# Replacing antibody side chains at the surface of an HPt domain

The starting design is an antibody Fv that rests on a largely helical surface of an HPt domain-containing protein from Bacteria candidate phyla. Every structure and binding change here is a computational prediction, not an observation.

The target, possibly one domain of the full protein: MNDQALVLDMKDLLRNAGDDRELLDELADTFVEEVPGWIGRLRAAVSSGDTGETFSVAHSLNGAVAFFKAAAVQRAAAELEAMGLAARLDGAPERLDRLEAHLRELVEVLRAAPWRR

The starting design: VH: EVQLQESGPSLVKPSQTLSLTCSVTGDSVTSNAWSWIRKFPGNKLEYMGYIFPRGRTLYHPSLKSRISITRDTSKNQYYLQLNSVTTEDTATYYCASFAGDVWGAGTTVTVSS VL: DIVLTQSPATLSVTPGDSVSLSCRASQSVNNNLHWYQQKSHESPRLLIKYASTLNSGIPSRFSGSGSGTDFTLSINSVETEDFGMYFCQQIDDQPSTFGGGTKLEIK

Predicted complex (target, then binder):
């Protein structure tokens, strides 16, 4: 039941990128570049009770991470997305803390990934 | 609001090249990943390929030898080129966002002598 | 390629009925499955993403469930505007693939 293990199947990711290491690098670099902005916007939205912005940012993040199949990040983003959609943010700060932790771990994994030059 | 609109010929002869245009409004063609999808007679949908924000592409393996997806950032458009078409390429062609939340209206292309 | 099998091929119902549409994958796709509606002369419309997340603007009578290989789209109290084709799509493995569709029609 614990989904804290961050495991990326590197062979699967490369195959899903058509064995194009440069494409996979581009996707990883773009994602890593966006993470600080997503965290900042989500933190501000959750703090101010902005359910629409919470939904919008979580939705964008969840779409962007889908290619990497990082299950923990996907689940944490989907939870915030659903909370924003339902306009109920009870517990959102704790969910955001978990998402941020998973994102930092994913960023480290992507920067160190063996397919990168 | 993002909108997509396909344009191009409705009839193409076998062995010719099918060329379609997707016009993007409400977003920059470089701000998202975009796709071409087609729907064959009989309701079979097939993803053909994608173009990513920095211009790299990913193609369906079965089309890789004859497909090209490109873009023109000054016109905010992206393009499908499918070489050496046969009657089996007859389909409705859609442009869509990578996430699948925005689709063009579709354009029907018949490949016939 | 991952094959998605949708059943039934056609489902005839009266407005107000509640229905379930099935999508089965030839191998696990985890939660990487989307549902689309396509009405006559329209483009596909994303209903459900990642098996169970309702897309923005989609009525709450639509819901999705399942994971792995077996997925269900449920419509609680079908409305006349819901008649049309429904497709599932897997985004777990390239090439992304679609099911053959279920036609929802008035009885």

Binder residues carry HC (heavy chain) or LC (light chain), numbered sequentially along each chain; unprefixed residues are the target's.

In CDR-H2, HC Arg54 and HC Arg56 form salt bridges to an acidic stretch, the first with Glu33 and the second with Asp20 and Glu22. Nearby, HC Phe52 covers Leu23 and Leu27. CDR-L3 meets Arg15, Asn16 and Lys69, while CDR-L2 and the framework's LC Lys49 lie along Phe55, His59, Asn62, Ala66 and Glu81.

## 1. What does LC p.Leu54Gln do?

Predicted binding is about the same. This CDR-L2 position only grazes Leu85 with either side chain, so its polarity seems to matter little. LC Asp93 picks up a hydrogen bond to Asn16, but the starting design remains the working design.

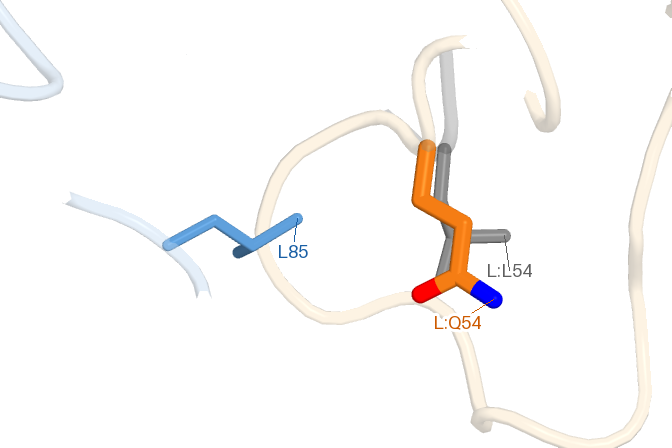
LC p.Leu54Gln beside Leu85, with the old side chain gray, the new one orange and target residues blue. The close-ups each come from a single predicted structure, whose polar contacts are dashed; the discussion ignores those that don't recur across predictions.

## 2. How does LC p.Asp92Asn fare?

It is expected neither to help nor to hurt, and is not kept. The neutral amide in CDR-L3 gives up a salt bridge to Lys69, but the backbone hydrogen bond to that residue survives and another forms with Asn16, perhaps compensating.

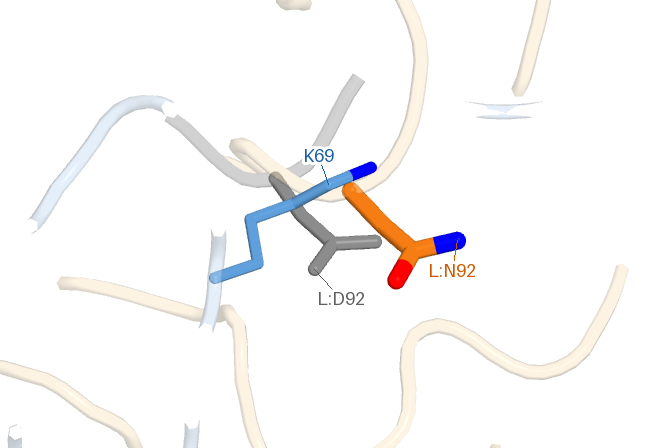
LC p.Asp92Asn beside Lys69.

## 3. What about LC p.Thr53Gln with LC p.Leu54Gln?

This mutant is predicted to bind more tightly and becomes the working design. LC Thr53 only brushes Glu81, whereas the longer glutamine hydrogen-bonds to Asn62. LC Gln54 still just skims Leu85 and was neutral alone, so the new amide pairing is the likelier source of the gain.

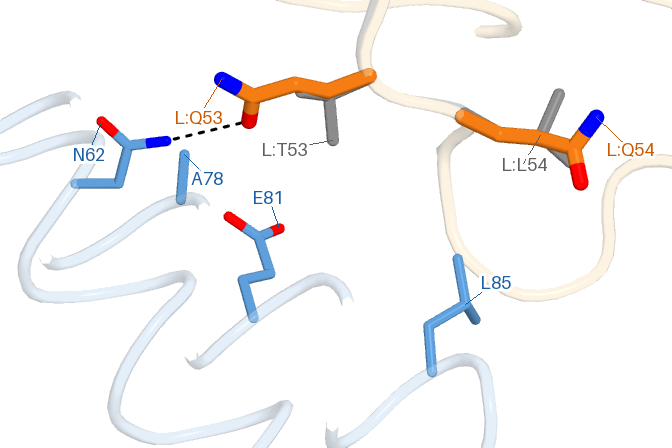
LC p.Thr53Gln and LC p.Leu54Gln with Asn62, Ala78, Glu81 and Leu85.

## 4. What follows from HC p.Arg54Phe with HC p.Arg56Ser?

The modelled interface deteriorates sharply, and the pair is dropped. The arginines had formed salt bridges with Asp20, Glu22, Asp29 and Glu33. The mutant cannot be placed reliably, so its contacts are unknown, but removing both positive charges opposite so many carboxylates is a plausible cause.

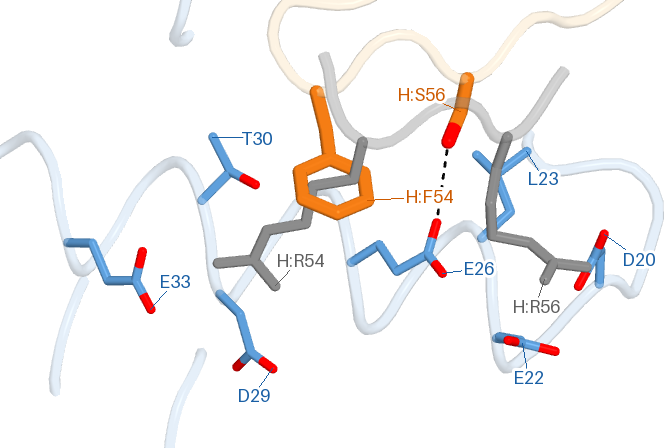
HC p.Arg54Phe and HC p.Arg56Ser with Asp20, Glu22, Glu26, Asp29 and Glu33.

## 5. Where do LC p.Lys49Leu and LC p.Asn55Val lead?

The mutant is expected to be a much weaker binder and is set aside. Leucine lies against Phe55 and His59 but cannot reproduce the lysine's hydrogen bond to His59 or salt bridge to Glu81. LC position 55 swaps a faint touch on His59 for one on Leu85. Hydrogen bonds from HC Asp101 to His59 and LC Gln53 to Asn62 also vanish, suggesting that the greasier pair disrupts a polar network.

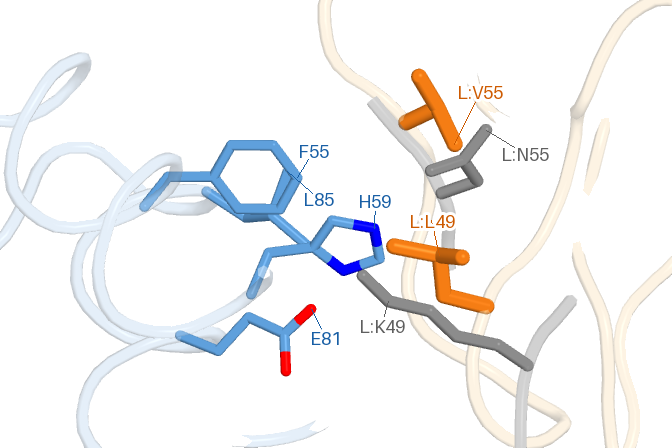
LC p.Lys49Leu and LC p.Asn55Val with Phe55, His59, Glu81 and Leu85.

## 6. What does LC p.Asp92Asn do in this background?

Again the prediction hardly moves, and the working design stands. As before, the Lys69 salt bridge goes, leaving backbone hydrogen bonds to Asn16 and Lys69. The charge appears dispensable at this stage.

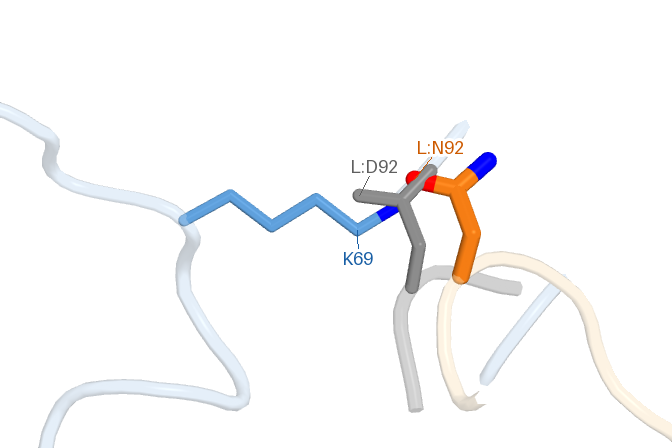
LC p.Asp92Asn next to Lys69.

## 7. How does HC p.Arg54Lys compare?

Predicted binding holds level, and arginine stays. Lysine keeps the Glu33 salt bridge, along with the packing and backbone hydrogen bond at Glu26, losing only the bridge to Asp29. Either long, positive side chain seems to serve.

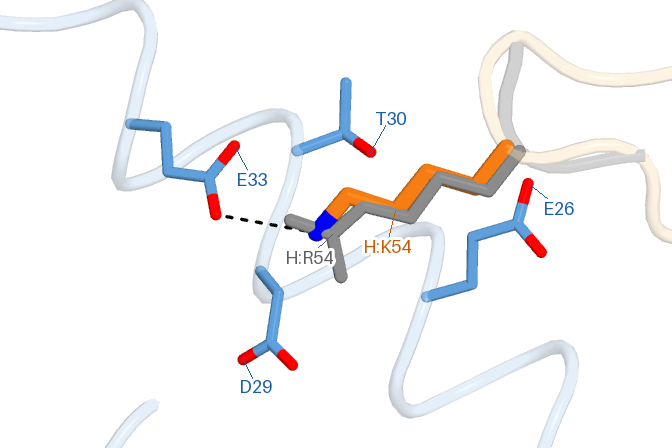
HC p.Arg54Lys with Glu26, Asp29, Thr30 and Glu33.

## 8. What comes of LC p.Gln94His?

This CDR-L3 replacement is expected to help and joins the working design. Both residues lie against Asn16 and make a backbone hydrogen bond to it, while HC Arg54 loses its bridge to Asp29. A rigid ring may fit more snugly, but the contacts do not explain the gain.

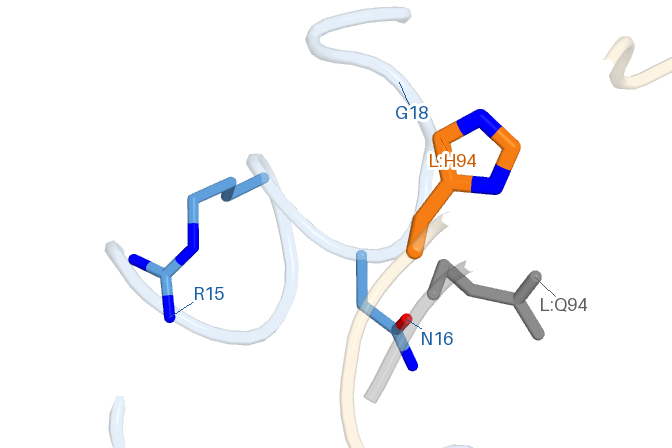
LC p.Gln94His with Arg15, Asn16 and Gly18.

## 9. What happens with LC p.Ser56Ala and LC p.Ile91Thr?

The modelled interface improves, and both are carried forward. In CDR-L2, serine touches Phe55 alone; alanine also reaches Leu85, and its methyl plausibly suits that hydrophobic pair. LC position 91 only grazes Asn16 either way. Elsewhere, LC His94 settles against Gly18 and LC Asp92 comes close to the like-charged Asp12. This mutant cannot apportion the credit.

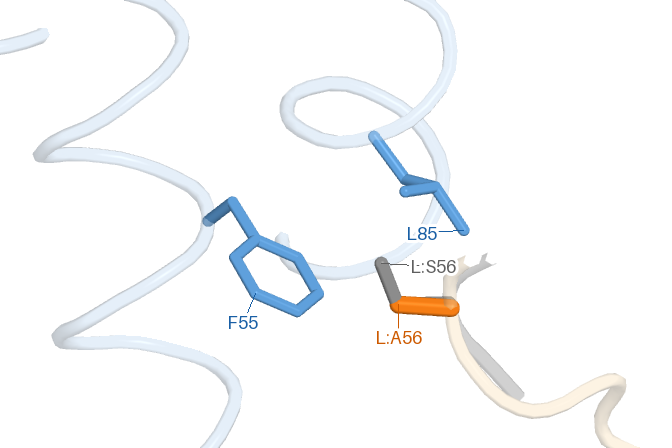
LC p.Ser56Ala with Phe55 and Leu85.

## 10. What about LC p.Asn31Phe with LC p.Asp93Glu?

This mutant is predicted to bind more weakly and is not adopted. In CDR-L1, phenylalanine trades a hydrogen bond to Gln74 for packing against Ala71 and Gln74. Glutamate escapes the aspartate's closeness to Asp12 but, despite the same charge, loses the Arg15 salt bridge. Either lost polar contact could be responsible.

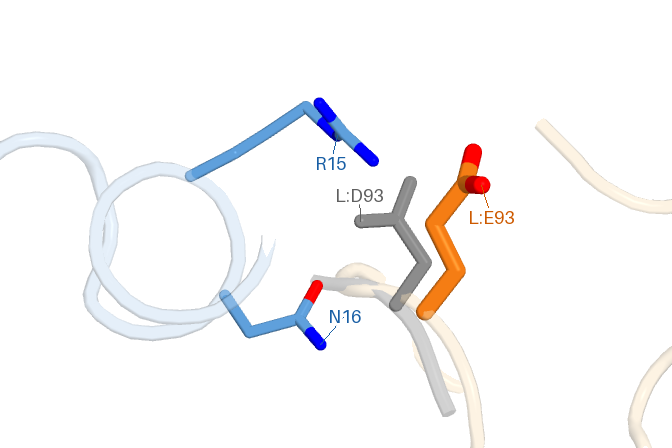
LC p.Asp93Glu with Arg15 and Asn16.

## 11. How do HC p.Arg56Lys and LC p.Tyr50Gly fare?

Together they are expected to hurt, and neither is kept. Lysine preserves the salt bridges to Asp20 and Glu22. Glycine makes no lasting contact where the CDR-L2 tyrosine covered Asn62, Ala66 and Gln74, so the missing ring is the likelier cost.

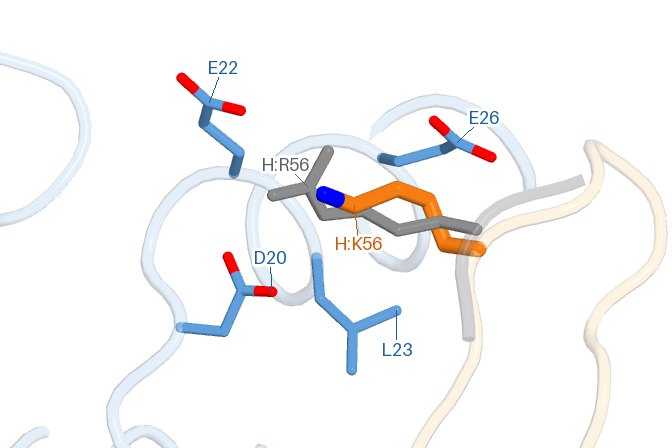
HC p.Arg56Lys with Asp20, Glu22, Leu23 and Glu26.

## 12. What does LC p.Asn32Val do?

Predicted binding becomes much weaker, so asparagine stays. It only brushes Ala66 and Lys69, and valine has no persistent target contact, which hardly accounts for so large a drop. Asparagine may support the shape of CDR-L1 in a way that branched valine cannot.

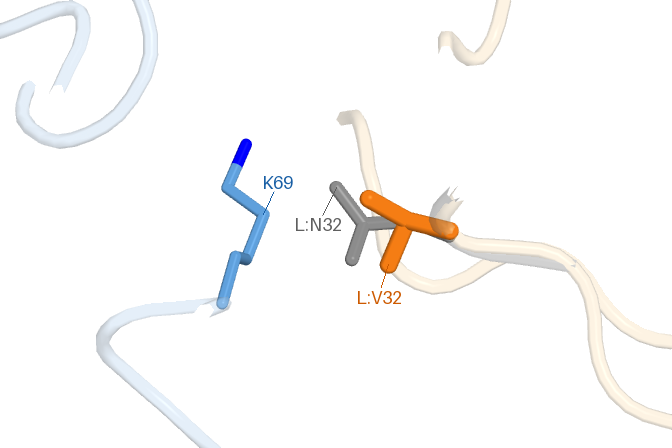
LC p.Asn32Val near Lys69, with the old binder laid onto the new pose.

## 13. What follows from LC p.Asp92Trp with LC p.Asp93Tyr?

The mutant is expected to be a weaker binder and is dropped. Tryptophan lies against Lys69 and makes backbone hydrogen bonds, while tyrosine only skims Asp12, Asn16 and Lys69. Repulsion from Asp12 is gone, but so are the bridges to Lys69 and Arg15. Since asparagine was tolerated at LC position 92, bulk or the lost Arg15 bridge seems the better explanation.

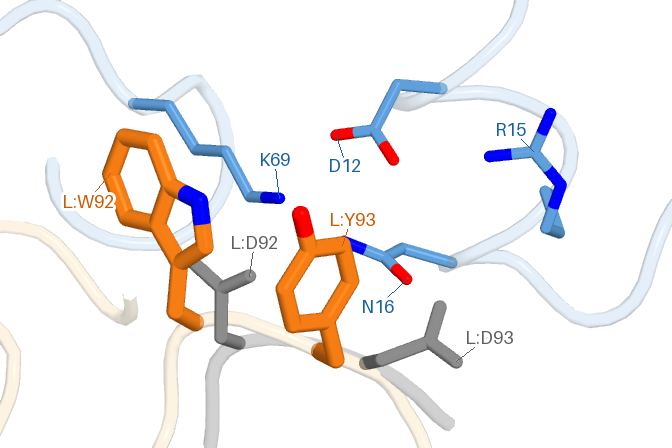
LC p.Asp92Trp and LC p.Asp93Tyr with Asp12, Arg15, Asn16 and Lys69.

## 14. Where do HC p.Arg56Asn and LC p.Asp92Tyr lead?

The modelled interface deteriorates badly, and the working design is unchanged. Asparagine hydrogen-bonds to Glu26 and the Glu22 backbone in place of salt bridges to Asp20 and Glu22. Tyrosine rests on Ala66 and Lys69 without the aspartate's polar bonds. The pose shifts, separating HC Arg54 from Glu33 and HC Asp101 from His59. Lost charge, added bulk or both could be the cause.

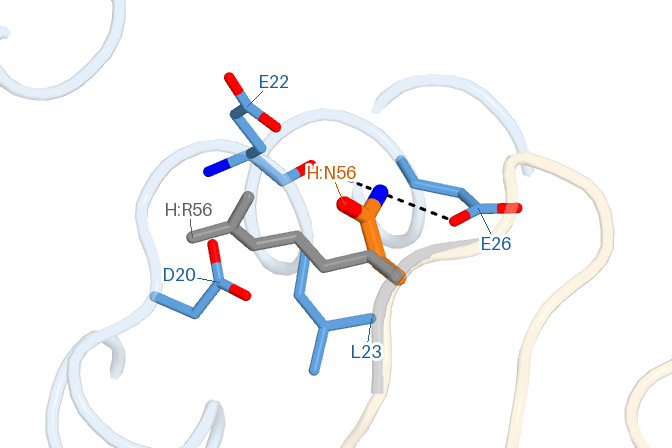
HC p.Arg56Asn with Asp20, Glu22, Leu23 and Glu26, the old binder laid onto the new pose.

## 15. How does HC p.Leu58Phe compare?

It is predicted to bind far more weakly, and leucine stays. The CDR-H2 ring keeps leucine's contacts with Ala17 and Leu23 and adds Gly18, which LC His94 no longer touches. Crowding is possible, though the contacts alone do not explain the size of the loss.

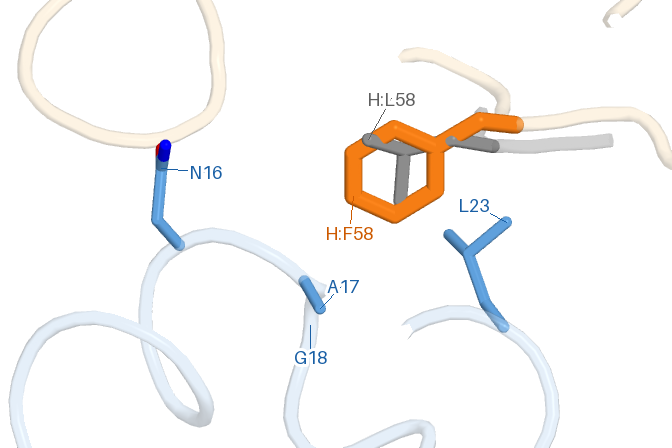
HC p.Leu58Phe with Asn16, Ala17, Gly18 and Leu23.

## 16. What comes of HC p.Thr57Ile with LC p.Tyr50Gly?

The pair is expected to hurt and is set aside. Isoleucine loses threonine's faint contacts with Asp20 and Leu23, and glycine again uncovers Asn62, Ala66 and Gln74, although LC Gln53 gains contacts with Ala78 and Glu81. Both mutants lacking the tyrosine fall back, which points to its value without isolating it.

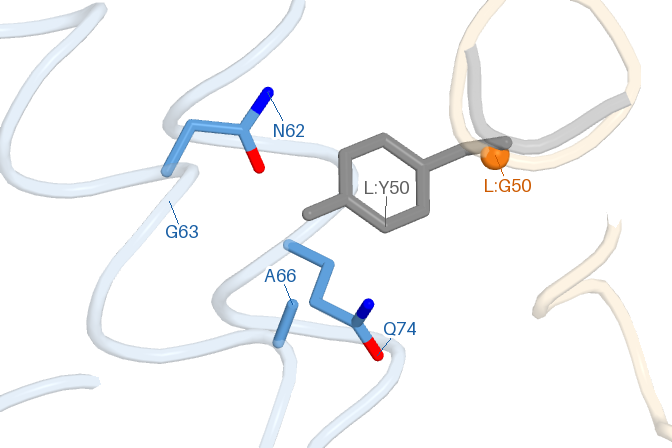
LC p.Tyr50Gly with Asn62, Gly63, Ala66 and Gln74.

## 17. What happens with LC p.Ala56Ser and LC p.Asp92Asn?

Predicted binding weakens, and neither is kept. Serine touches Phe55 but loses Leu85. Asparagine again gives up the Lys69 salt bridge, which LC Asp93 now forms. That replacement was neutral in earlier backgrounds, so suspicion falls on the loss of alanine.

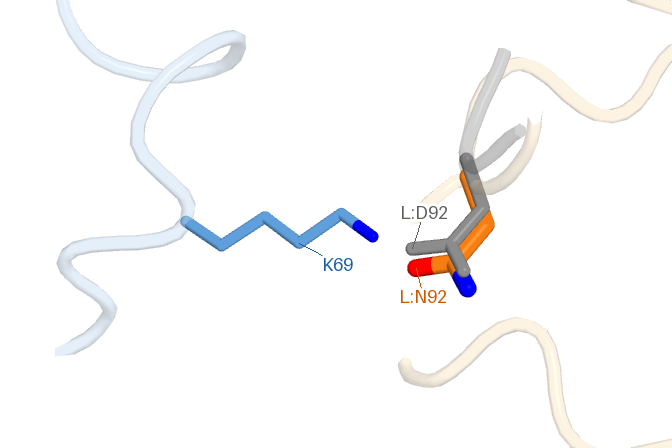
LC p.Asp92Asn alongside Lys69.

## 18. What about HC p.Arg54Tyr with LC p.Gln53Lys?

This mutant is expected to be a far weaker binder and is dropped. Tyrosine lies against Glu26 and Thr30 but offers Glu33 only a hydrogen bond in place of a salt bridge. Lysine abandons Asn62 and just brushes Arg75. LC Lys49 also loses its bonds to His59 and Glu81, so the damage may come from both chains.

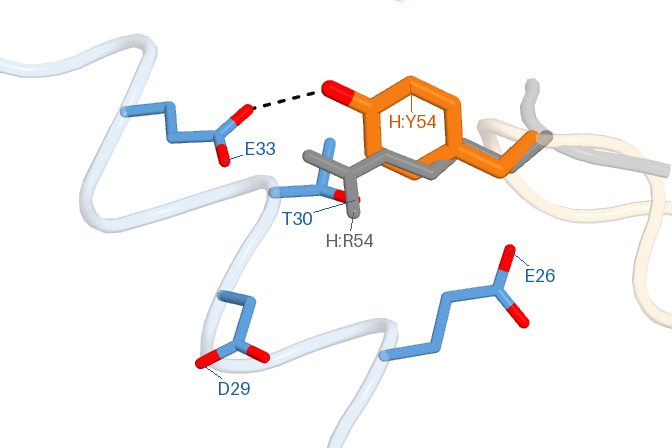
HC p.Arg54Tyr with Glu26, Asp29, Thr30 and Glu33.

## The resulting design

The best design overall is mutant 9, carrying LC p.Thr53Gln, p.Leu54Gln, p.Ser56Ala, p.Ile91Thr and p.Gln94His. Its interface is modelled with confidence, and it is predicted to bind much more tightly than the start.

Its sequence: VH: EVQLQESGPSLVKPSQTLSLTCSVTGDSVTSNAWSWIRKFPGNKLEYMGYIFPRGRTLYHPSLKSRISITRDTSKNQYYLQLNSVTTEDTATYYCASFAGDVWGAGTTVTVSS VL: DIVLTQSPATLSVTPGDSVSLSCRASQSVNNNLHWYQQKSHESPRLLIKYASQQNAGIPSRFSGSGSGTDFTLSINSVETEDFGMYFCQQTDDHPSTFGGGTKLEIK

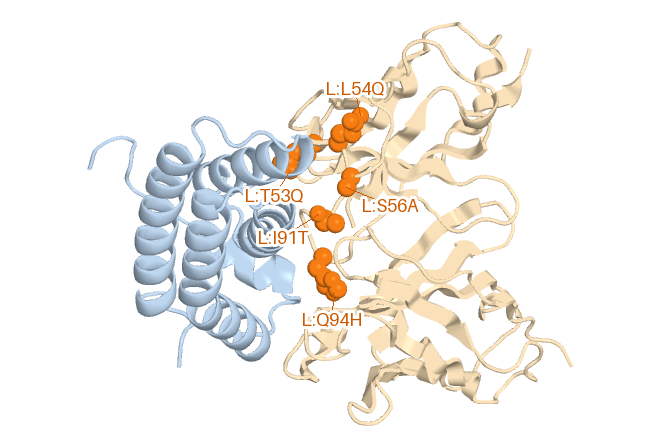
The whole final complex, with the target pale blue, the binder pale orange and side chains that differ from the start as orange spheres.

## What this target wants

The predictions favor long, positive side chains at HC positions 54 and 56, facing Glu33, Asp20 and Glu22. Beside them, HC Phe52 (never varied) and HC Leu58 cover the hydrophobic patch around Leu23.

On the light chain, they favor LC Lys49 bonding to His59 and Glu81, the ring of LC Tyr50 over Asn62 and Ala66, an amide at LC Gln53 reaching Asn62, and small, nonpolar LC Ala56 against Phe55 and Leu85. In CDR-L3, they favor LC Asp93 opposite Arg15 and LC His94 against Asn16, while LC position 92 appears to accept aspartate or asparagine. Many of these preferences are inferred from paired replacements.

The clearest things to avoid are phenylalanine at HC position 58 and valine at LC position 32, each predicted to be very costly alone. More broadly, every mutant that trades salt bridges for aromatic or greasy packing is predicted to bind more weakly.